Mutations in a minibinder against a Pseudomonadota methylase

The target is a methylase from Pseudomonadota: MHQEKPYSQACENNKPFILEKLSLVFNTPGTILEVGTGTGQHAVHFARHLPHLTWQPSDHPDNYQLCRPWLEDTGLTNILAPVPLNVVDTEWPIPDIQGAFSANTAHIMAWEEVVAMFSGLAQRLREGQAFCLYGPFNYNGTWTSESNRQFDQYLRARNAHMGIRHIEDMHDMAARIGLVLESDFDMPANNRLLVWRKR

The starting binder has 77 residues: QNRPDLPEIIEYLDKIIDLLEKDYAKNEAGQELAVFLKADLDALKAGKGYEEFERLFPLEDIKNFYDNLKAEAKEMR

Predicted structure:
Amino acid sequence: MHQEKPYSQACENNKPFILEKLSLVFNTPGTILEVGTGTGQHAVHFARHLPHLTWQPSDHPDNYQLCRPWLEDTGLTNILAPVPLNVVDTEWPIPDIQGAFSANTAHIMAWEEVVAMFSGLAQRLREGQAFCLYGPFNYNGTWTSESNRQFDQYLRARNAHMGIRHIEDMHDMAARIGLVLESDFDMPANNRLLVWRKR
Amino acid sequence: QNRPDLPEIIEYLDKIIDLLEKDYAKNEAGQELAVFLKADLDALKAGKGYEEFERLFPLEDIKNFYDNLKAEAKEMR
Repeated sequence: MHQEKPYSQACENNKPFILEKLSLVFNTPGTILEVGTGTGQHAVHFARHLPHLTWQPSDHPDNYQLCRPWLEDTGLTNILAPVPLNVVDTEWPIPDIQGAFSANTAHIMAWEEVVAMFSGLAQRLREGQAFCLYGPFNYNGTWTSESNRQFDQYLRARNAHMGIRHIEDMHDMAARIGLVLESDFDMPANNRLLVWRKR
Repeated sequence: QNRPDLPEIIEYLDKIIDLLEKDYAKNEAGQELAVFLKADLDALKAGKGYEEFERLFPLEDIKNFYDNLKAEAKEMR
């Protein structure tokens, strides 16, 4: 049905910088799972500019349809229909994948859901394949900016399970699951793009 | 209906959201926060969630938050 496209200014601001890094990391043909596609602005942008990839959008069952207006307007052949994905499920309704990407999700999910996302990806990625995770992270016990601190405080007040994650906790959790932090790219707006590599 | 602070909470949320959308347009944390606050505002305007919201974010805290954001925005100019 014709619906107005949902809009995220953050996606518009960050997509060219994320694209640059994804072009380096995902440099061979393959299907990339997006966890938490949201509005679909990233999915369309990355599929358009990385035609060697097939993009698999996904989001929580309550939200995975949000991106459809963006996807239906593209003319692209390398974007799949969005799928409902709850990362805590043992079965994920996705094709075989060769990589994964997620933006601005780790601070929204509960910690056990972050662990489930990493575990589920590690089970489905083969040795040498990557998961790229974009968002804010805390280092050495503190925030990287005042705006991150204020955002983190709002999230935690709203839901005690949310919050900006500490890179050290992410690293330790991922290592136990078999995902090794390969790169930690400094991104605009006090964000990071973390590249986790399956071992 | 025992919602004494609701009109002022709505007023300040409108002001906070406007400030975030204008002065924090290039600040990604600010933009994400604006999205969350818009959802809260829509619920309050629909008559939902006042008691939970006011418990978590009393009017005085919302006013202080706005004042801090406004002062920070002035320094960024």

All structures here are modelled, and every change in binding is a computed estimate that no experiment has checked.

Round 1. We begin with two binder mutations, Asn27His in the loop before helix 2 and Ala29His in that helix, and computed binding goes down. In the starting design, Asn27 hydrogen bonds to the target's Ser147, while Ala29 sits against Ser147 and Phe151. With the histidines in place, the model cannot settle on how the binder sits. A ring may be too bulky where a methyl group fitted, or the hydrogen bond may be missed, but we cannot separate the two effects. The starting design remains the current lead.

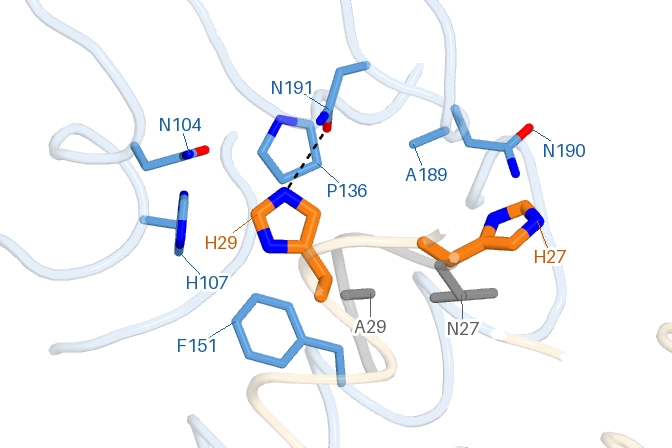
Asn27His and Ala29His, with old side chains in gray, new ones in orange, and target residues including Pro136, Phe151 and Ala189 in blue. Only one of the repeated predictions is pictured each time, with dashes for its possible hydrogen bonds; the text counts only contacts that most of the models share.

Round 2. Phe57Asn, in a binder loop, sends computed binding down. The phenylalanine lies against Tyr154, Ala157 and Arg158 on a target helix, whereas the asparagine variant has no reliable placement. A small polar amide is probably a poor substitute for a ring that can cover aromatic and aliphatic surface together. We keep Phe57.

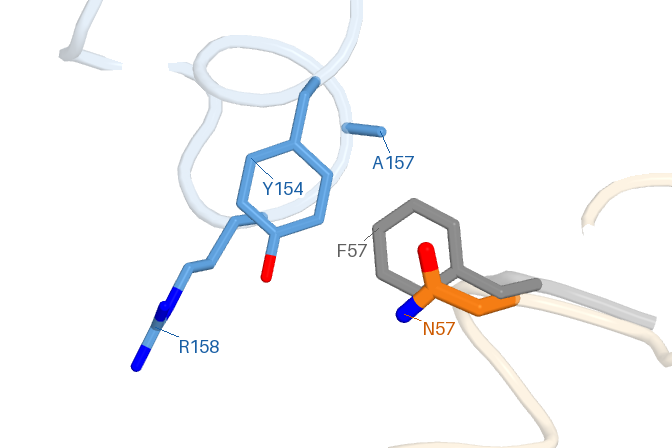
Phe57Asn beside the target's Tyr154, Ala157 and Arg158.

Round 3. With Asp14Glu in binder helix 1 and Glu28Asp in helix 2, computed binding goes up. Binder position 14 makes no consistent contact with the target in either form. Glu28 rests against the target's Ala10 and Tyr134 and hydrogen bonds to Asn14, Asn104, Tyr134 and Asn191. The shorter Asp28 keeps these bonds except the one to Asn104, and it nestles against Ala10 and Asn14. Elsewhere, the binder's Gln31 now meets target Gln9, and its Glu72 bonds to the backbone of target Glu146. A shorter acid may let the binder seat more comfortably, although neither mutation is tested alone. Both go forward in the current lead.

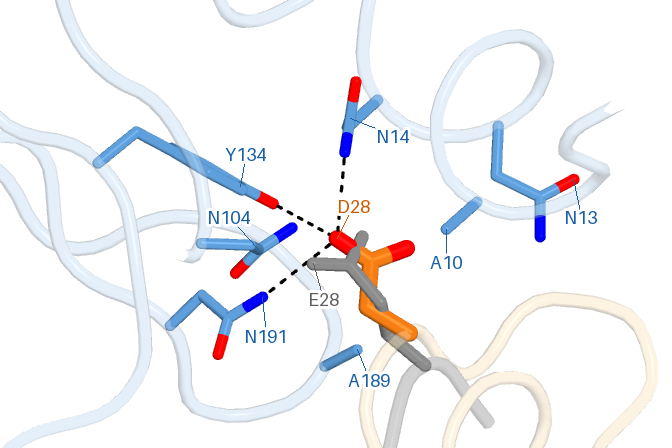
Glu28Asp among target residues including Ala10, Asn14, Asn104, Tyr134 and Asn191.

Round 4. Next comes Asn68Ile in binder helix 4, and computed binding goes down sharply. Asn68 lies against the target's Glu146, and the variant's position is too uncertain to tell us what isoleucine does there. One plausible reading is that a polar amide suits this charged neighbour better than a branched hydrocarbon does. Asn68 stays.

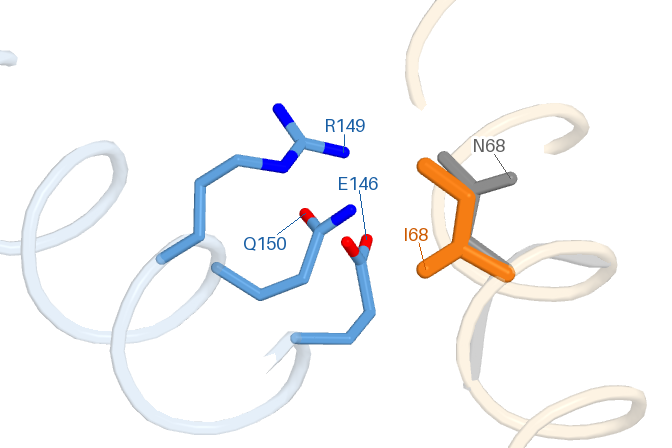
Asn68Ile, with the variant laid onto the earlier design's pose, near the target's Glu146, Arg149 and Gln150.

Round 5. Lys26Leu, in the binder loop before helix 2, leaves computed binding about the same. The lysine only grazes the target's Asn13 and Ala189, while leucine makes fuller contact with Asn13. The binder's Asp28 also adds a hydrogen bond to target Asn104 and packing against Tyr134 and Asn191, but its Gln31 loses touch with target Gln9. Extra contacts, then, need not add up to a better design, and the current lead keeps its lysine.

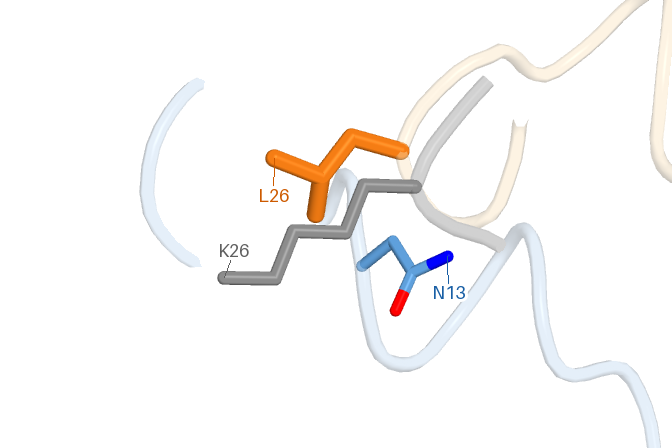
Lys26Leu next to the target's Asn13.

Round 6. When binder helix 2 takes Phe36Val, computed binding goes down a long way. Phe36 fits into a hydrophobic patch made by the target's Ile108, Phe151, Tyr154 and Leu155. The valine variant yields no dependable arrangement of the complex. Valine is hydrophobic too, but it probably lacks the reach and the flat face needed to span this patch, so we stay with phenylalanine.

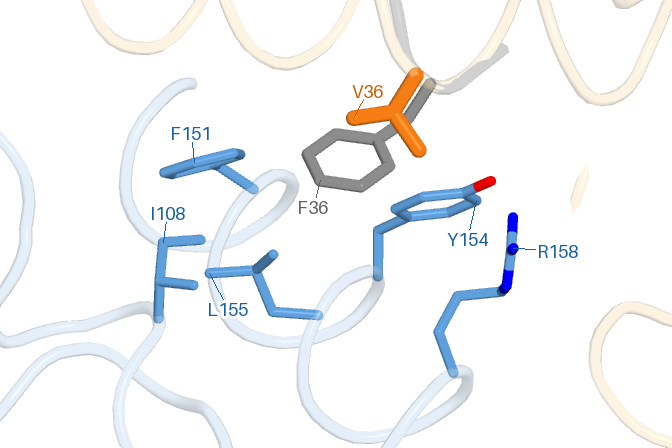
Phe36Val with the target's Ile108, Phe151, Tyr154, Leu155 and Arg158.

Round 7. Back at binder position 28, Asp28Ala brings computed binding down. Alanine removes the carboxylate that hydrogen bonds to the target's Asn14, Tyr134 and Asn191, and the model is no longer sure where the binder belongs. This suggests that those bonds help to locate helix 2 on the target. The current lead is unchanged.

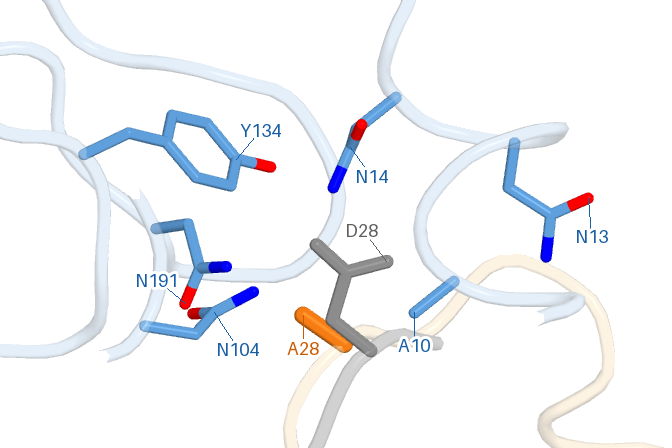
Asp28Ala amid target residues including Asn14, Tyr134 and Asn191.

Round 8. At the same position we have Asp28Leu, and computed binding goes down steeply. Leucine branches much as aspartate does, but it ends in methyl groups, which cannot accept hydrogen bonds from the target's asparagine amides or tyrosine hydroxyl. There is no trustworthy structure to inspect, so we can only infer that a similar outline is of little use without the polar chemistry. We retain aspartate.

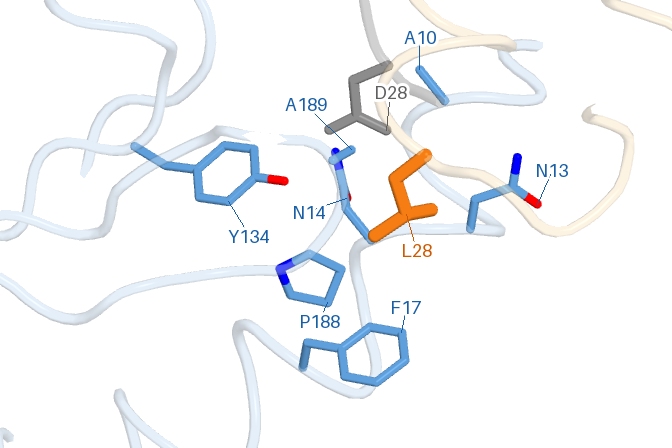
Asp28Leu with target residues including Ala10, Asn14, Phe17 and Tyr134.

Round 9. Asp28Phe puts an aromatic ring at this binder position, and computed binding goes down. The aspartate's bonds to target Asn14, Tyr134 and Asn191 are again impossible, and the binder's placement is again unresolved. Notice that the larger phenylalanine costs less than leucine, so size alone does not order these results. What the alanine, leucine and phenylalanine variants share is the missing carboxylate. Asp28 stays.

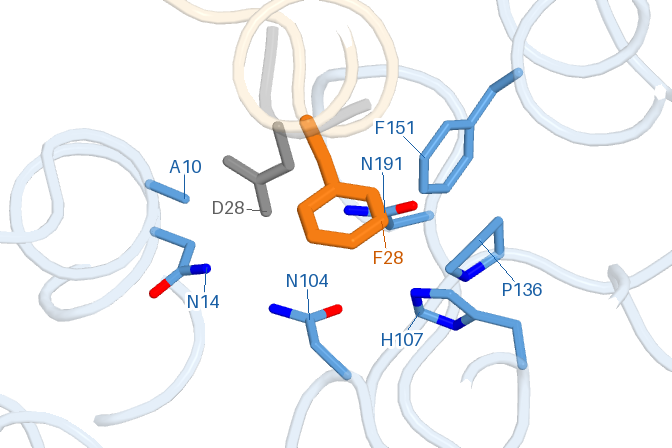
Asp28Phe with target residues including Asn14, Asn104, His107, Phe151 and Asn191.

Round 10. Returning to binder position 36 with Phe36Ile, we see computed binding go down. The ring that met the target's Ile108, Phe151, Tyr154 and Leu155 is gone, and the new contacts cannot be assigned with confidence. The loss is milder than with valine, yet even this larger aliphatic side chain seems unable to stand in for the ring. The current lead keeps Phe36.

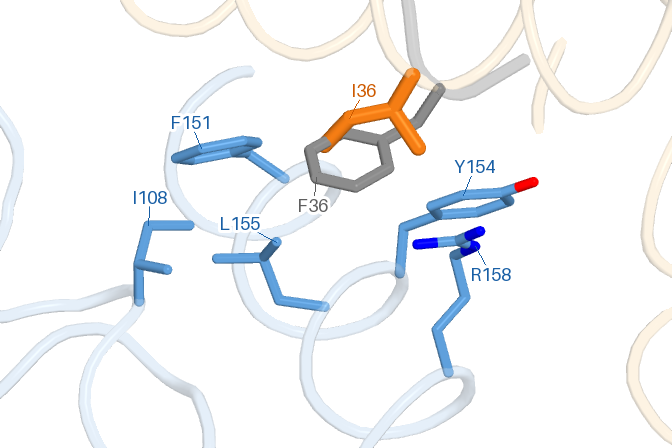
Phe36Ile beside the target's Ile108, Phe151, Tyr154, Leu155 and Arg158.

Round 11. After Glu72Asn in binder helix 4, computed binding is essentially unchanged. Glu72 looks well connected: it lies against the target's Glu146 and Ser147, hydrogen bonds to the backbone of both, and bonds to the serine side chain. Asn72 merely brushes Glu146 and Gln150. The binder's Tyr24 also loses contact with target Ser147, while its Asp28 gains contact with target Ala189. The contacts do not readily explain so neutral a result, though hydrogen bonds that compete with water often bring little net benefit. Glu72 is retained.

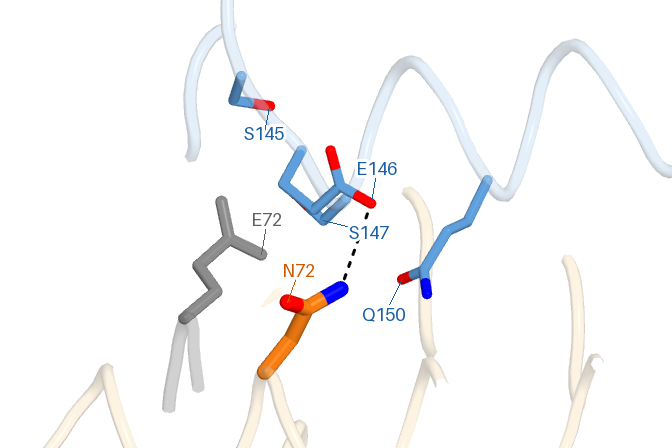
Glu72Asn near the target's Ser145, Glu146, Ser147 and Gln150.

Round 12. This round pairs Ala25Asp, in the binder loop before helix 2, with Asp28Ile, and computed binding goes down. Position 25 keeps its backbone hydrogen bond to the target's Asn13 despite the new side chain. Ile28 fits against target Ala10, Asn104, Tyr134 and Asn191, but makes none of the aspartate's hydrogen bonds. A new bond from binder Asn27 to the backbone of target Ala189, and a contact between binder Gln31 and target Ala10, do not make up the difference. The earlier rounds point to position 28 as the likely cause, though this pair cannot establish it. Neither mutation is kept.

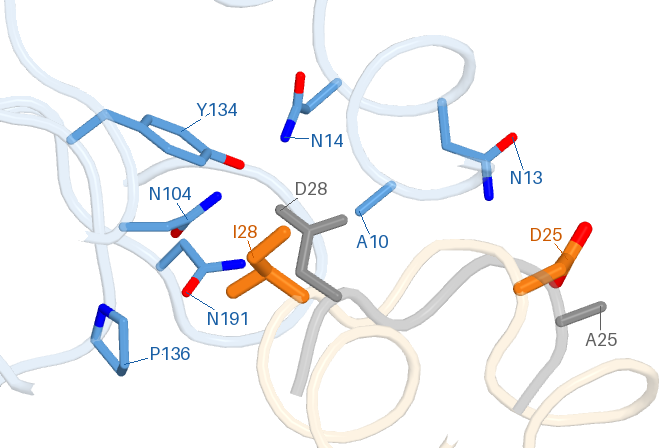
Ala25Asp and Asp28Ile with target residues including Ala10, Asn13, Asn14, Tyr134 and Asn191.

Round 13. Phe36Ser, in binder helix 2, takes computed binding down. Of the target patch that phenylalanine covered, serine reaches only Tyr154, and the binder's Glu32 loses its hydrogen bond to target His107 as well. Serine costs less than valine, so there is no simple trend with size or hydrophobicity. All three replacements do lack the broad aromatic ring, which is the likeliest common reason for their losses. We hold on to Phe36.

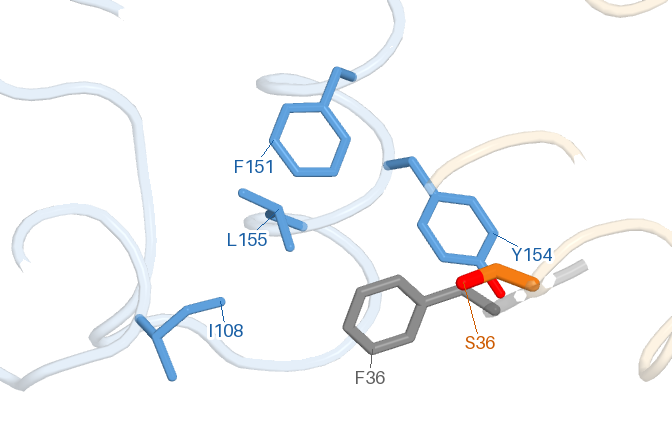
Phe36Ser with the target's Ile108, Phe151, Tyr154 and Leu155.

Round 14. With Phe65Met in binder helix 4, computed binding goes up by a wide margin. Both side chains lie against the target's Gln150, and the only added contact is between the binder's Ala29 and target Asn148. That small difference hardly accounts for so large a gain. Perhaps flexible methionine adapts to Gln150 more easily than a rigid ring, letting the nearby interface settle. Met65 joins the current lead.

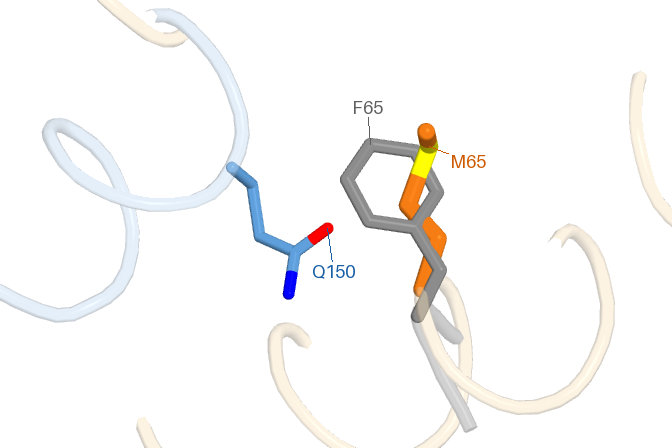
Phe65Met beside the target's Gln150.

Round 15. Ala29Val in binder helix 2 moves computed binding up. Alanine touches the target's Asn148 and Phe151, and valine keeps both while extending to Pro136 and Ser147. The binder's Phe36 also recovers its contact with target Ile108, while its Asn27 gives up the hydrogen bond to Ser147. Valine's extra methyl groups probably fill a small space that alanine leaves open. Histidine may have been too large or too polar for that space in round 1, although it came with a second mutation. We carry Val29 forward.

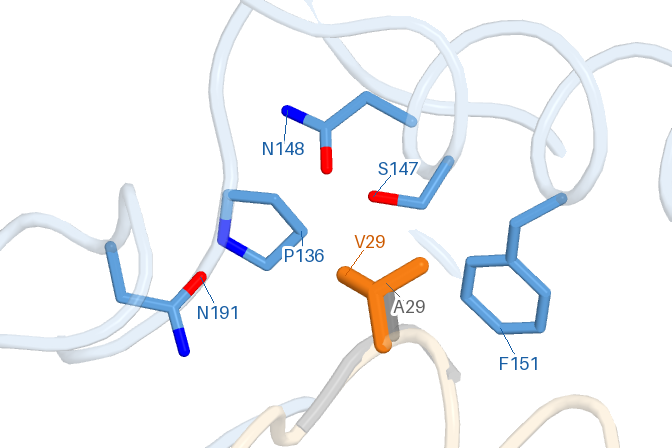
Ala29Val among the target's Pro136, Ser147, Asn148, Phe151 and Asn191.

Round 16. Now Asp28Ile is made by itself on the current lead, and computed binding goes down heavily. Isoleucine again lies against the target's Ala10, Asn104, Tyr134 and Asn191, without the hydrogen bonds to Asn14, Tyr134 and Asn191. The binder's Gln31 also loses its packing against target Gln9, as does its Glu32 against target Asn104. This time the loss belongs to a single mutation, and the likely reason is that isoleucine covers polar groups while offering them no partner. Asp28 remains.

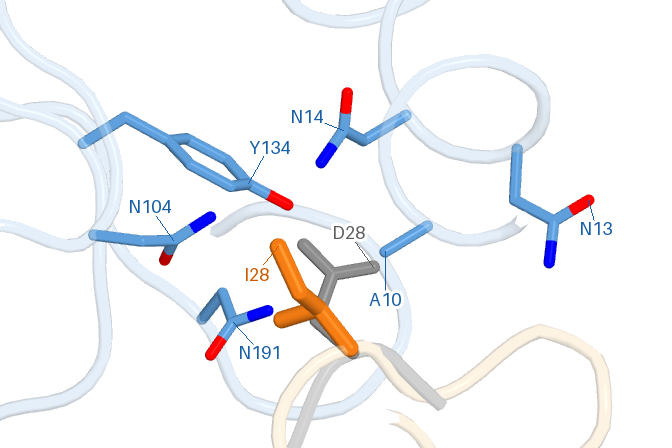
Asp28Ile among target residues including Ala10, Asn14, Asn104, Tyr134 and Asn191.

The best design of the series is the one from round 15, which carries Asp14Glu, Glu28Asp, Ala29Val and Phe65Met. Its computed binding is far above that of the start, and its interface is predicted with confidence.

Its sequence is: QNRPDLPEIIEYLEKIIDLLEKDYAKNDVGQELAVFLKADLDALKAGKGYEEFERLFPLEDIKNMYDNLKAEAKEMR

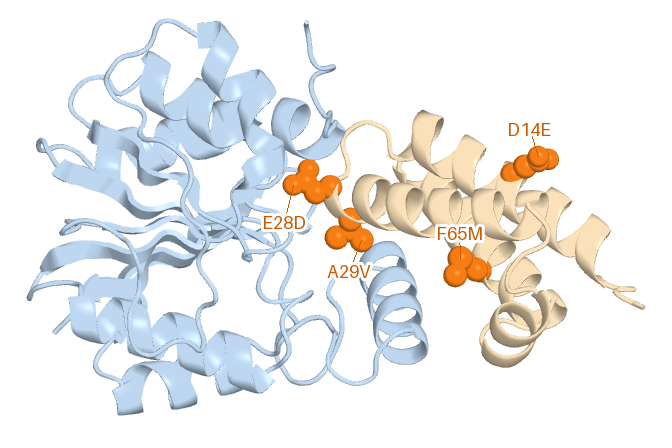
The whole final complex, with the target in pale blue, the binder in pale orange, and the side chains that differ from the start as orange spheres.

So what does this target want from a binder? The predictions favor an interface built around helix 2, with a polar anchor and a hydrophobic one. The polar anchor is an acid at binder position 28, aspartate in the best design, hydrogen bonding to the target's Asn14, Tyr134 and Asn191. The hydrophobic anchor is the ring of Phe36, lying across the target's Ile108, Phe151, Tyr154 and Leu155. Between them, position 29 does best with a compact nonpolar valine. The same helix sets Glu32 against target His107, Leu33 and Leu37 against Tyr154, and Asp40 in a salt bridge with Arg158, though none of these binder residues is varied here.

Beyond helix 2, the predictions favor an aromatic Phe57 over the target's Tyr154, Ala157 and Arg158, a flexible Met65 against its Gln150, and a polar Asn68 beside its Glu146. Binder positions 26 and 72 each tolerate the one replacement tried. The changes to avoid, on these estimates, are a nonpolar side chain at 28, the loss of the ring at 36 or 57, isoleucine at 68, and histidines at 27 and 29 together.